The binder covered a surface of a cupin domain-containing protein from a Gammaproteobacteria bacterium, formed by several loops, adjoining strands and a short helix near the C-terminus. This surface mixed hydrophobic side chains with exposed charges. All structures and binding outcomes reported here came from computation, not experiment.

Target sequence: MSKTSRPHLIRAAEIKALPEQQHLHQFNRRAVRMTRGLGTAAGLERIGIHLIRLPPGHDSTQFHSHSADEEFIYILEGRAIAEIGDLECEVGPGDFIGLPVPSPAHNLRNSFAEDCHYLVGGERNPLDVVDYPRIRRSMLKRPRRWVNWDDLNEID

Starting sequence of the 91-residue minibinder: SKSISEQLRSVRRRIDRLQEQFKKAKASSSVAEEIRLDFLQVEVLIRDVQKRLAKGLSAAVSRRFIRLIRVLLRYIRDELEAAASSSSSSS

Predicted complex (target, then binder):
């Protein structure tokens, strides 16, 4: 690919001009984040990449893990509390969280007074299964549906 | 209770039987593709369970995944039976 600026190169000023989209999570009322879709803007189909602004008092998602999609988080500005399995720790600029498969369930909480800005990326595997241990449910991508863990005790 | 390894062997035997049924089915190309993808979904979960075993991780997640696999294999069986019934009676 040549060194042309588009569509493969998105300048910082162009990124700042992208509208933020509010993203809510249906199973966690504290999960509110502002998202800019970098991957989609550059035409990526198999990798999701988003620039995130996580406001004070909010979570990034509902505590979850993936069966197929690897994910990463890289902190750009501000702080958050990272929940990774049973670990809780403060993260800040330059910190990196890599989430291979299998990995513990995870979430970020912004318990601080300032926005936390981070880059999040992950695969978009159509065969992924997402576990949500705190609500005891799984999301199957095929067939697409929610499965309550209590209902699985009846399958034999 | 059965170990995770025993449960995986039982699941693998069921997969092998369903794969043999799939080879014999005369499903349309679109139906066959859906069934192929359903088998791949099962393999994703098996791979996760195998990785958890290798790492010595808690069996609770692995047992749940095995139950999910059994749900998916039942679905595959039903798809194969529907495909076999339709093709044998009308073609």
């Amino acid at each position: 690919m040549s060194k042309t600026s588009r569509p493969h190169l998105i300048r910082a000023a162009e990124i700042k001009a992208l509208p933020e989209q509010q993203h809510l999570h249906q199973f966690n009322r504290r999960a509110v984040r502002m998202t800019r879709g970098l991957g989609t803007a550059a035409g990526l189909e198999r990798i999701g990449i988003h620039l995130i602004r996580l406001p004070p008092g909010h979570d990034s998602t509902q505590f979850h893990s993936h069966s197929a999609d690897e994910e990463f988080i890289y902190i750009l500005e501000g702080r958050a509390i990272a929940e990774i399995g049973d670990l809780e720790c403060e993260v800040g600029p330059g910190d990196f969280i890599g989430l291979p498969v299998p990995s513990p369930a995870h979430n970020l909480r912004n318990s601080f007074a300032e926005d936390c800005h981070y880059l999040v990326g992950g695969e978009r595997n159509p065969l992924d299964v997402v576990d949500y241990p705190r609500i005891r449910r799984s999301m199957l991508k095929r067939p697409r549906r929610w499965v309550n863990w209590d209902d699985l005790n009846e399958i034999d | 209770s059965k170990s995770i390894s025993e449960q995986l062997r039982s699941v693998r035997r069921r997969i092998d039987r369903l794969q043999e049924q799939f080879k014999k089915a005369k499903a349309s190309s679109s139906v066959a593709e859906e069934i192929r993808l359903d088998f791949l979904q099962v393999e994703v979960l098996i791979r996760d369970v195998q990785k958890r075993l290798a790492k010595g991780l808690s069996a609770a997640v692995s047992r749940r995944f095995i139950r999910l696999i059994r749900v998916l294999l039942r679905y595959i069986r039903d798809e194969l039976e529907a495909a076999a019934s339709s093709s044998s009676s009308s073609s």

In the starting model, binder helix 2 ran from target R142 past L127 and V129 to P102. Helix 3 met target D131 and a hydrophobic patch comprising L140, V147, W149, L152 and I155. Each round changed the binder and was compared with the parent sequence, the best design up to that point.

Round 1 introduced E34F+D38F+D48S+R67Y, and the predicted hold on the target was far looser than that of the parent sequence. No reliable pose was obtained. Binder E34 and D38 had both formed salt bridges with target R142, which phenylalanine cannot do, while binder R67 had hydrogen-bonded to target N153. Losing both acids was a plausible cause, although no change was isolated.

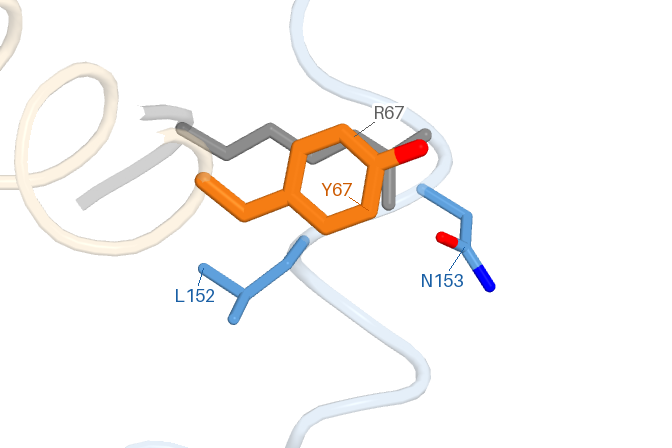
R67Y is shown near target L152 and N153, with the old side chain gray, the new one orange and target residues blue. Only one of the repeated predictions is pictured each time, with dashes for its possible hydrogen bonds; the discussion ignores those that don't recur across predictions.

Under Q41W+K51L in round 2, computed affinity fell sharply, again without a dependable pose. On helix 2, Q41 had hydrogen-bonded to the backbone of target L127, and K51 to that of target V101. Leucine has no side-chain donor, and tryptophan may have been too bulky for the space between target L127 and R142.

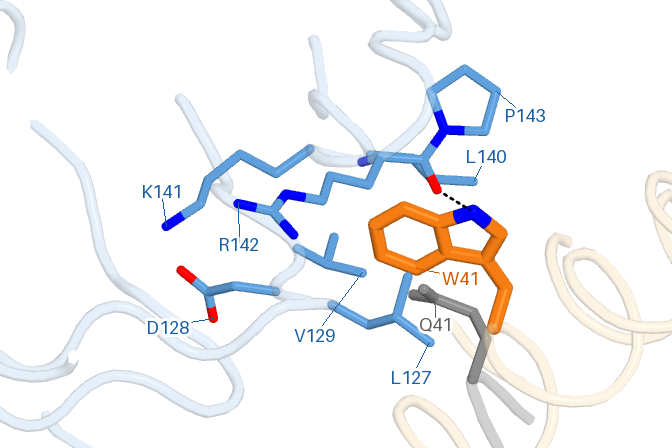
Q41W is shown with target L127, V129, L140 and R142.

Round 3 compared D38N+L40I+D48R+F65L with the parent sequence, and the parent was the better predicted binder. Binder R48 gained a salt bridge to target D131 and hydrogen bonds to target S65 and S67, while I40 leaned on target L127. However, binder N38 gave up the salt bridge to target R142, L65 only grazed the target, and two bonds to the target backbone disappeared. These losses apparently outweighed the gains.

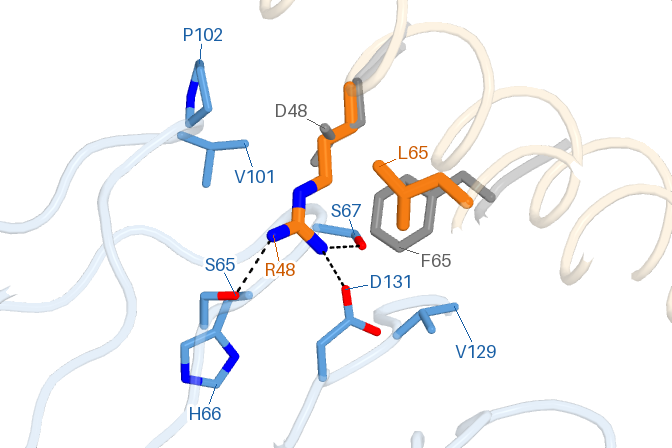
D48R and F65L are shown with target S65, S67 and D131.

After E34Y+L37E in round 4, modelled binding was greatly reduced. Binder Y34 kept the backbone hydrogen bond to target R142, and the salt bridge passed from position 34 to E37. With so much preserved, the contacts did not explain the size of the loss, though placing a charge at the formerly hydrophobic position 37 may have been costly.

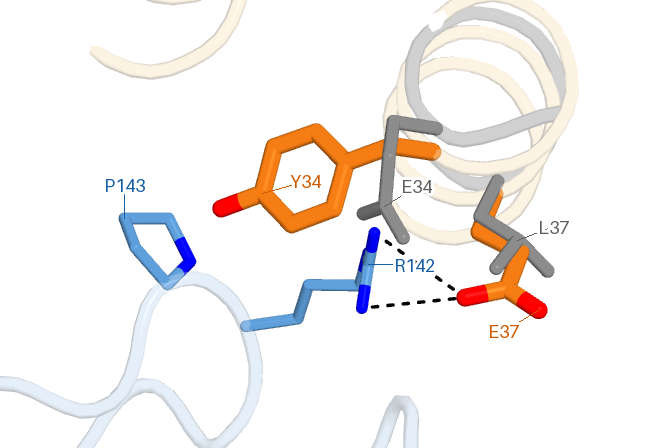
E34Y and L37E are shown with target R142 and P143.

Round 5 made L37D+L45D+R64K+R67Y, and the predicted result was a large loss of binding. The variant could not be placed on the target with confidence. Binder L37 had rested against target R142 and L45 against V129, while R64 and R67 on helix 3 had both contacted target L152. Aspartate is expensive to bury beside a valine, making L45D one suspect among the four.

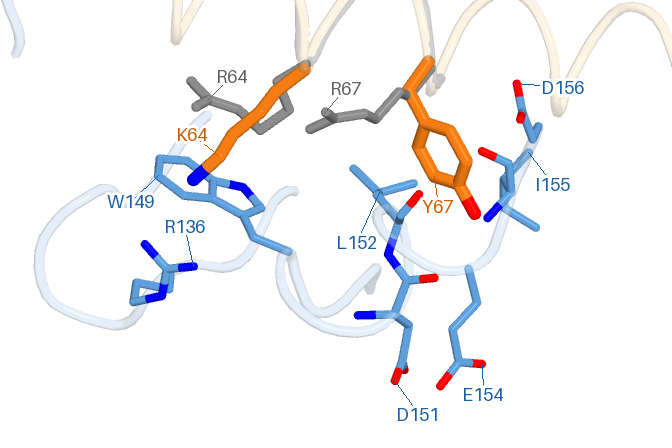
R64K and R67Y are shown near target W149, L152 and I155, with the variant laid onto the earlier design's pose.

In round 6, F65Y left predicted engagement of the target essentially unchanged. The ring on helix 3 still lay against target S67 and D131, and its new hydroxyl bonded to D131. Binder V44 and L68 each lost a packing contact, which may have offset that bond. The change was not retained.

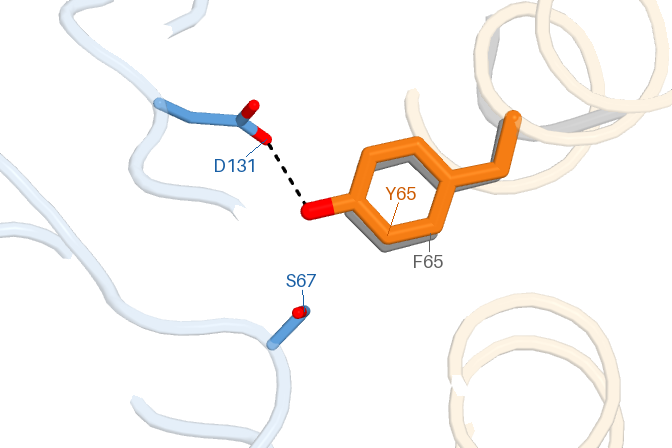
F65Y is shown with target S67 and D131.

Round 7 introduced L68W+V71M, whose modelled grip was much weaker than that of the parent sequence. No credible pose emerged. Binder L68 had nestled among target L140, V147 and L152, with V71 against target I155. Both replacements were larger, suggesting that this patch had little spare room.

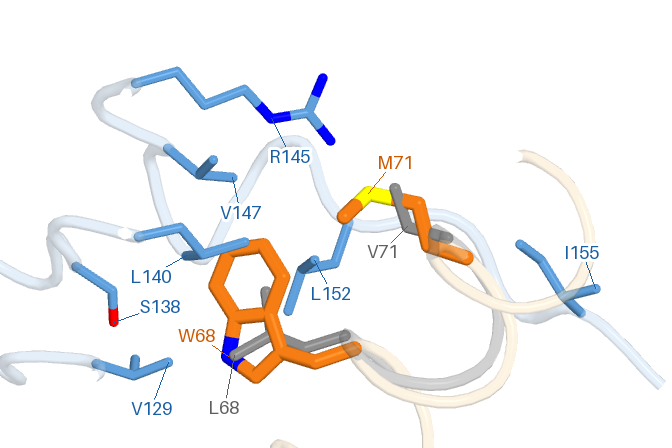
L68W and V71M are shown with target L140, V147, L152 and I155.

Under R64Y in round 8, predicted affinity dropped steeply. Tyrosine kept the packing on target W149 and L152 and added hydrogen bonds to S138 and W149, but gave up the salt bridge to D131. Binder V44 and F65 also lost contacts, so the rigid ring may have shifted how the helices sat.

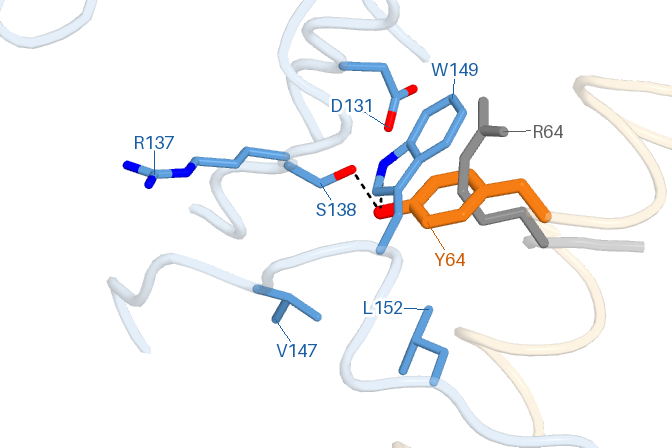
R64Y is shown with target D131, S138, W149 and L152.

Round 9 set L37A+Q41V+D48A+L68I against the parent sequence, and the parent was expected to bind better. Binder A37 and V41 still touched target R142, and A48 remained marginal, but valine could not bond to the backbone of target L127. Binder I68 no longer reached target V147, and F65 drew away from target S67 and D131. The thinner interface probably accounted for the decline.

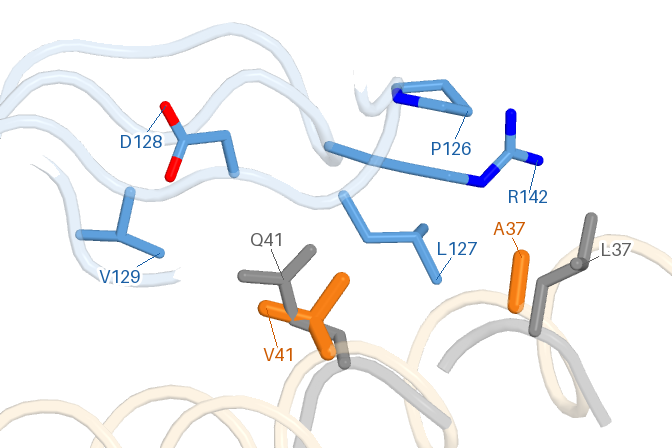
Q41V and L37A are shown with target L127, V129 and R142.

After R64I+R67G in round 10, computed binding improved, and this variant became the parent sequence. Binder I64 packed on target W149 without a salt bridge to D131, while G67 lost the hydrogen bond to target N153 and hardly met the surface. The contacts offered no clear explanation, although removing two long, flexible cations beside a hydrophobic patch may have helped. The result also suggested that the missing salt bridge alone did not explain R64Y.

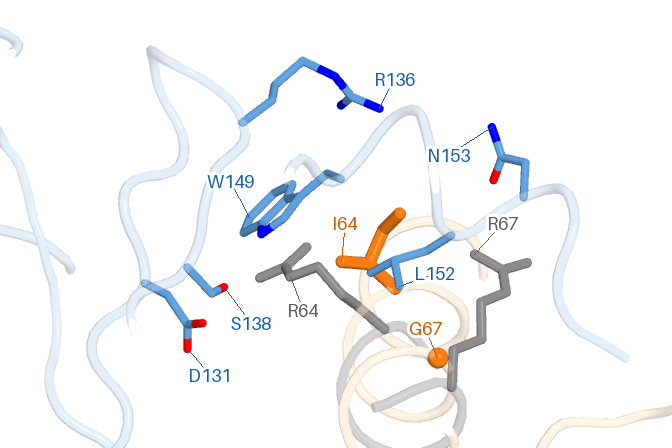
R64I and R67G are shown with target D131, W149, L152 and N153.

Round 11 made L40F+Q41M+R70K+R74Y, with a large loss of binding as the predicted result. On helix 3, K70 and Y74 stayed in contact with target I155 and D156. On helix 2, F40 found no stable partner, and M41 lay along target L127 to V129 without the bond that glutamine had made to the R142 backbone. Binder E34 and L37 also lost contacts with target R142, so a weaker hold on that loop was a likely contributor.

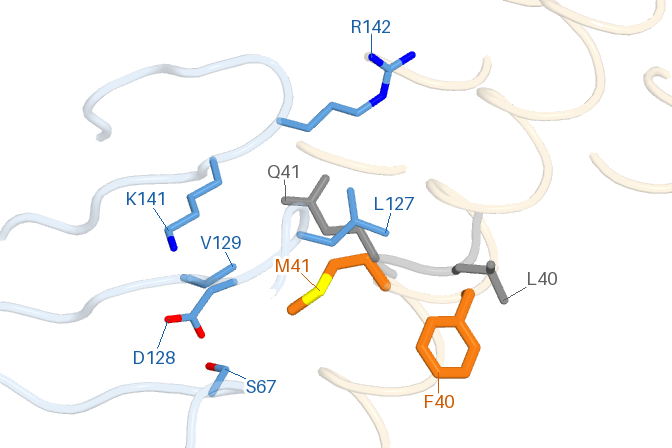
Q41M and L40F are shown with target L127, D128, V129 and R142.

In round 12, L72V improved predicted engagement and was carried forward. Leucine on helix 3 had pressed against target L140, whereas valine only brushed L140, R142 and P143. Elsewhere, binder Q41 regained its bond to the target L127 backbone, D38 packed on target R142, and R52 formed a salt bridge with target D131. The shorter side chain may have let helix 2 settle more favorably.

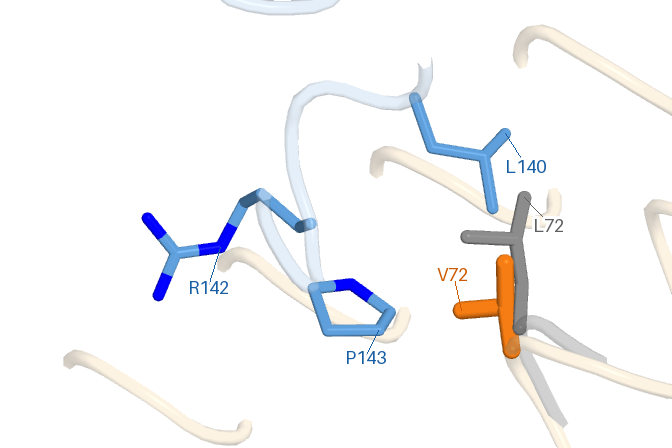
L72V is shown with target L140, R142 and P143.

Round 13 introduced E34D+L37P+I64T+Y75K, and the predicted hold was far looser than that of the parent sequence. Binder D34 lacked the salt bridge to target R142, K75 brought a like charge close to that arginine, and Q41 lost its contacts with it. Binder T64 still touched target W149, though with a more polar side chain. Charge repulsion and distortion of helix 2 by proline were both plausible causes.

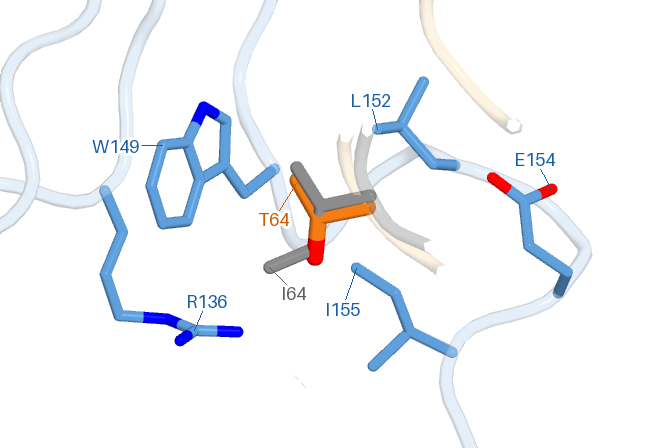
I64T is shown with target W149, L152 and I155.

Under E34D+D38N+D48Y+F65K in round 14, computed affinity rose, and the variant became the parent sequence. Binder Y48 extended the contact at its position from target S67 to V101 and P102. Binder K65 replaced ring packing on target D131 with a salt bridge and hydrogen-bonded to target S67, while R52 lost its own bridge to D131. Binder D34 paired with target R142 this time, and N38 kept only packing there. Broader loop coverage and a well-placed charge probably helped, but no single change could be credited.

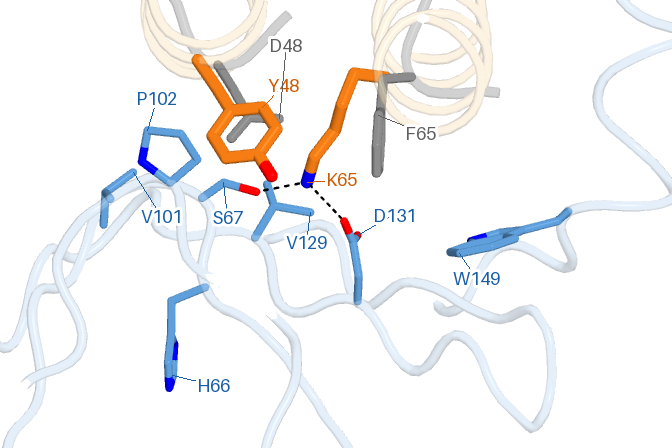
D48Y and F65K are shown with target S67, V101, P102 and D131.

Round 15 compared K51I with the parent sequence, and neither was clearly the better predicted binder. Isoleucine kept the contact with target P102 but lost that with V101, and binder N38 gained a hydrogen bond to target R142. Packing on the proline apparently did not require a charge at position 51. The change was not retained.

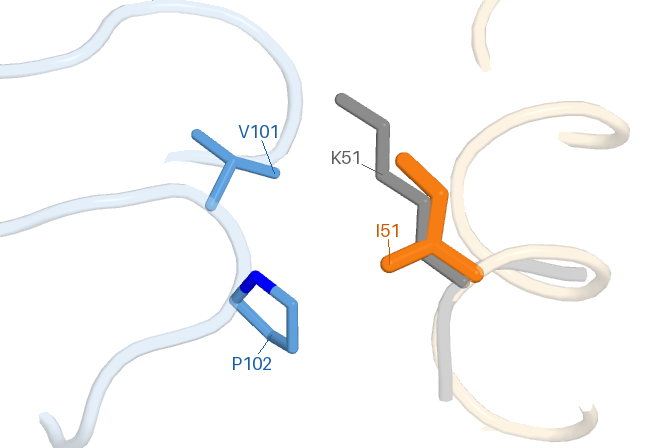
K51I is shown with target V101 and P102.

The best design was the round 14 variant, which carried E34D+D38N+D48Y+R64I+F65K+R67G+L72V. Its interface was modelled with confidence, and it was predicted to bind far better than the starting design.

Final sequence: SKSISEQLRSVRRRIDRLQEQFKKAKASSSVAEDIRLNFLQVEVLIRYVQKRLAKGLSAAVSRIKIGLIRVVLRYIRDELEAAASSSSSSS

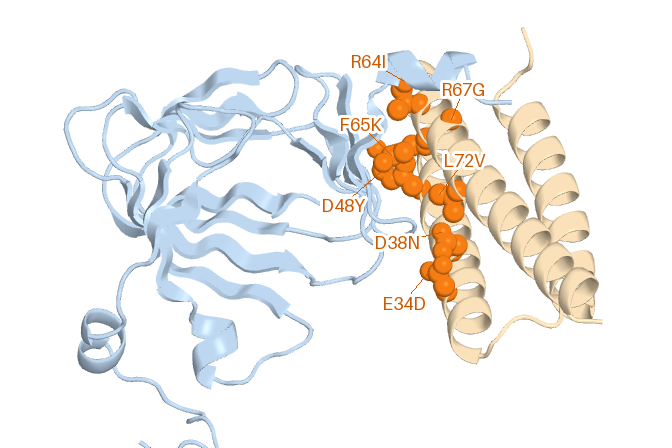
The whole final complex is shown with the target pale blue, the binder pale orange and side chains that differ from the start as orange spheres.

Overall, the predictions favored a binder that held target R142 with an acid at position 34, leucine at 37 and glutamine at 41, the last also bonding to the target backbone at L127, K141 and R142. Further along the interface, they favored L45 against target V129, an aromatic side chain at 48 over target V101 and P102, and lysine at 65 paired with target D131. The target's hydrophobic patch was best matched by modest aliphatic side chains, binder I64, L68, V71 and V72, with glycine at 67. Many of these preferences rested on combined changes.

The clearest substitution to avoid was tyrosine at binder position 64, which caused a large predicted loss on its own. Combined changes also argued against replacing Q41 or L37, enlarging positions 68 and 71, putting an acid at 45, and bringing a positive charge near target R142. Added hydrogen bonds or salt bridges did not by themselves ensure better predicted binding.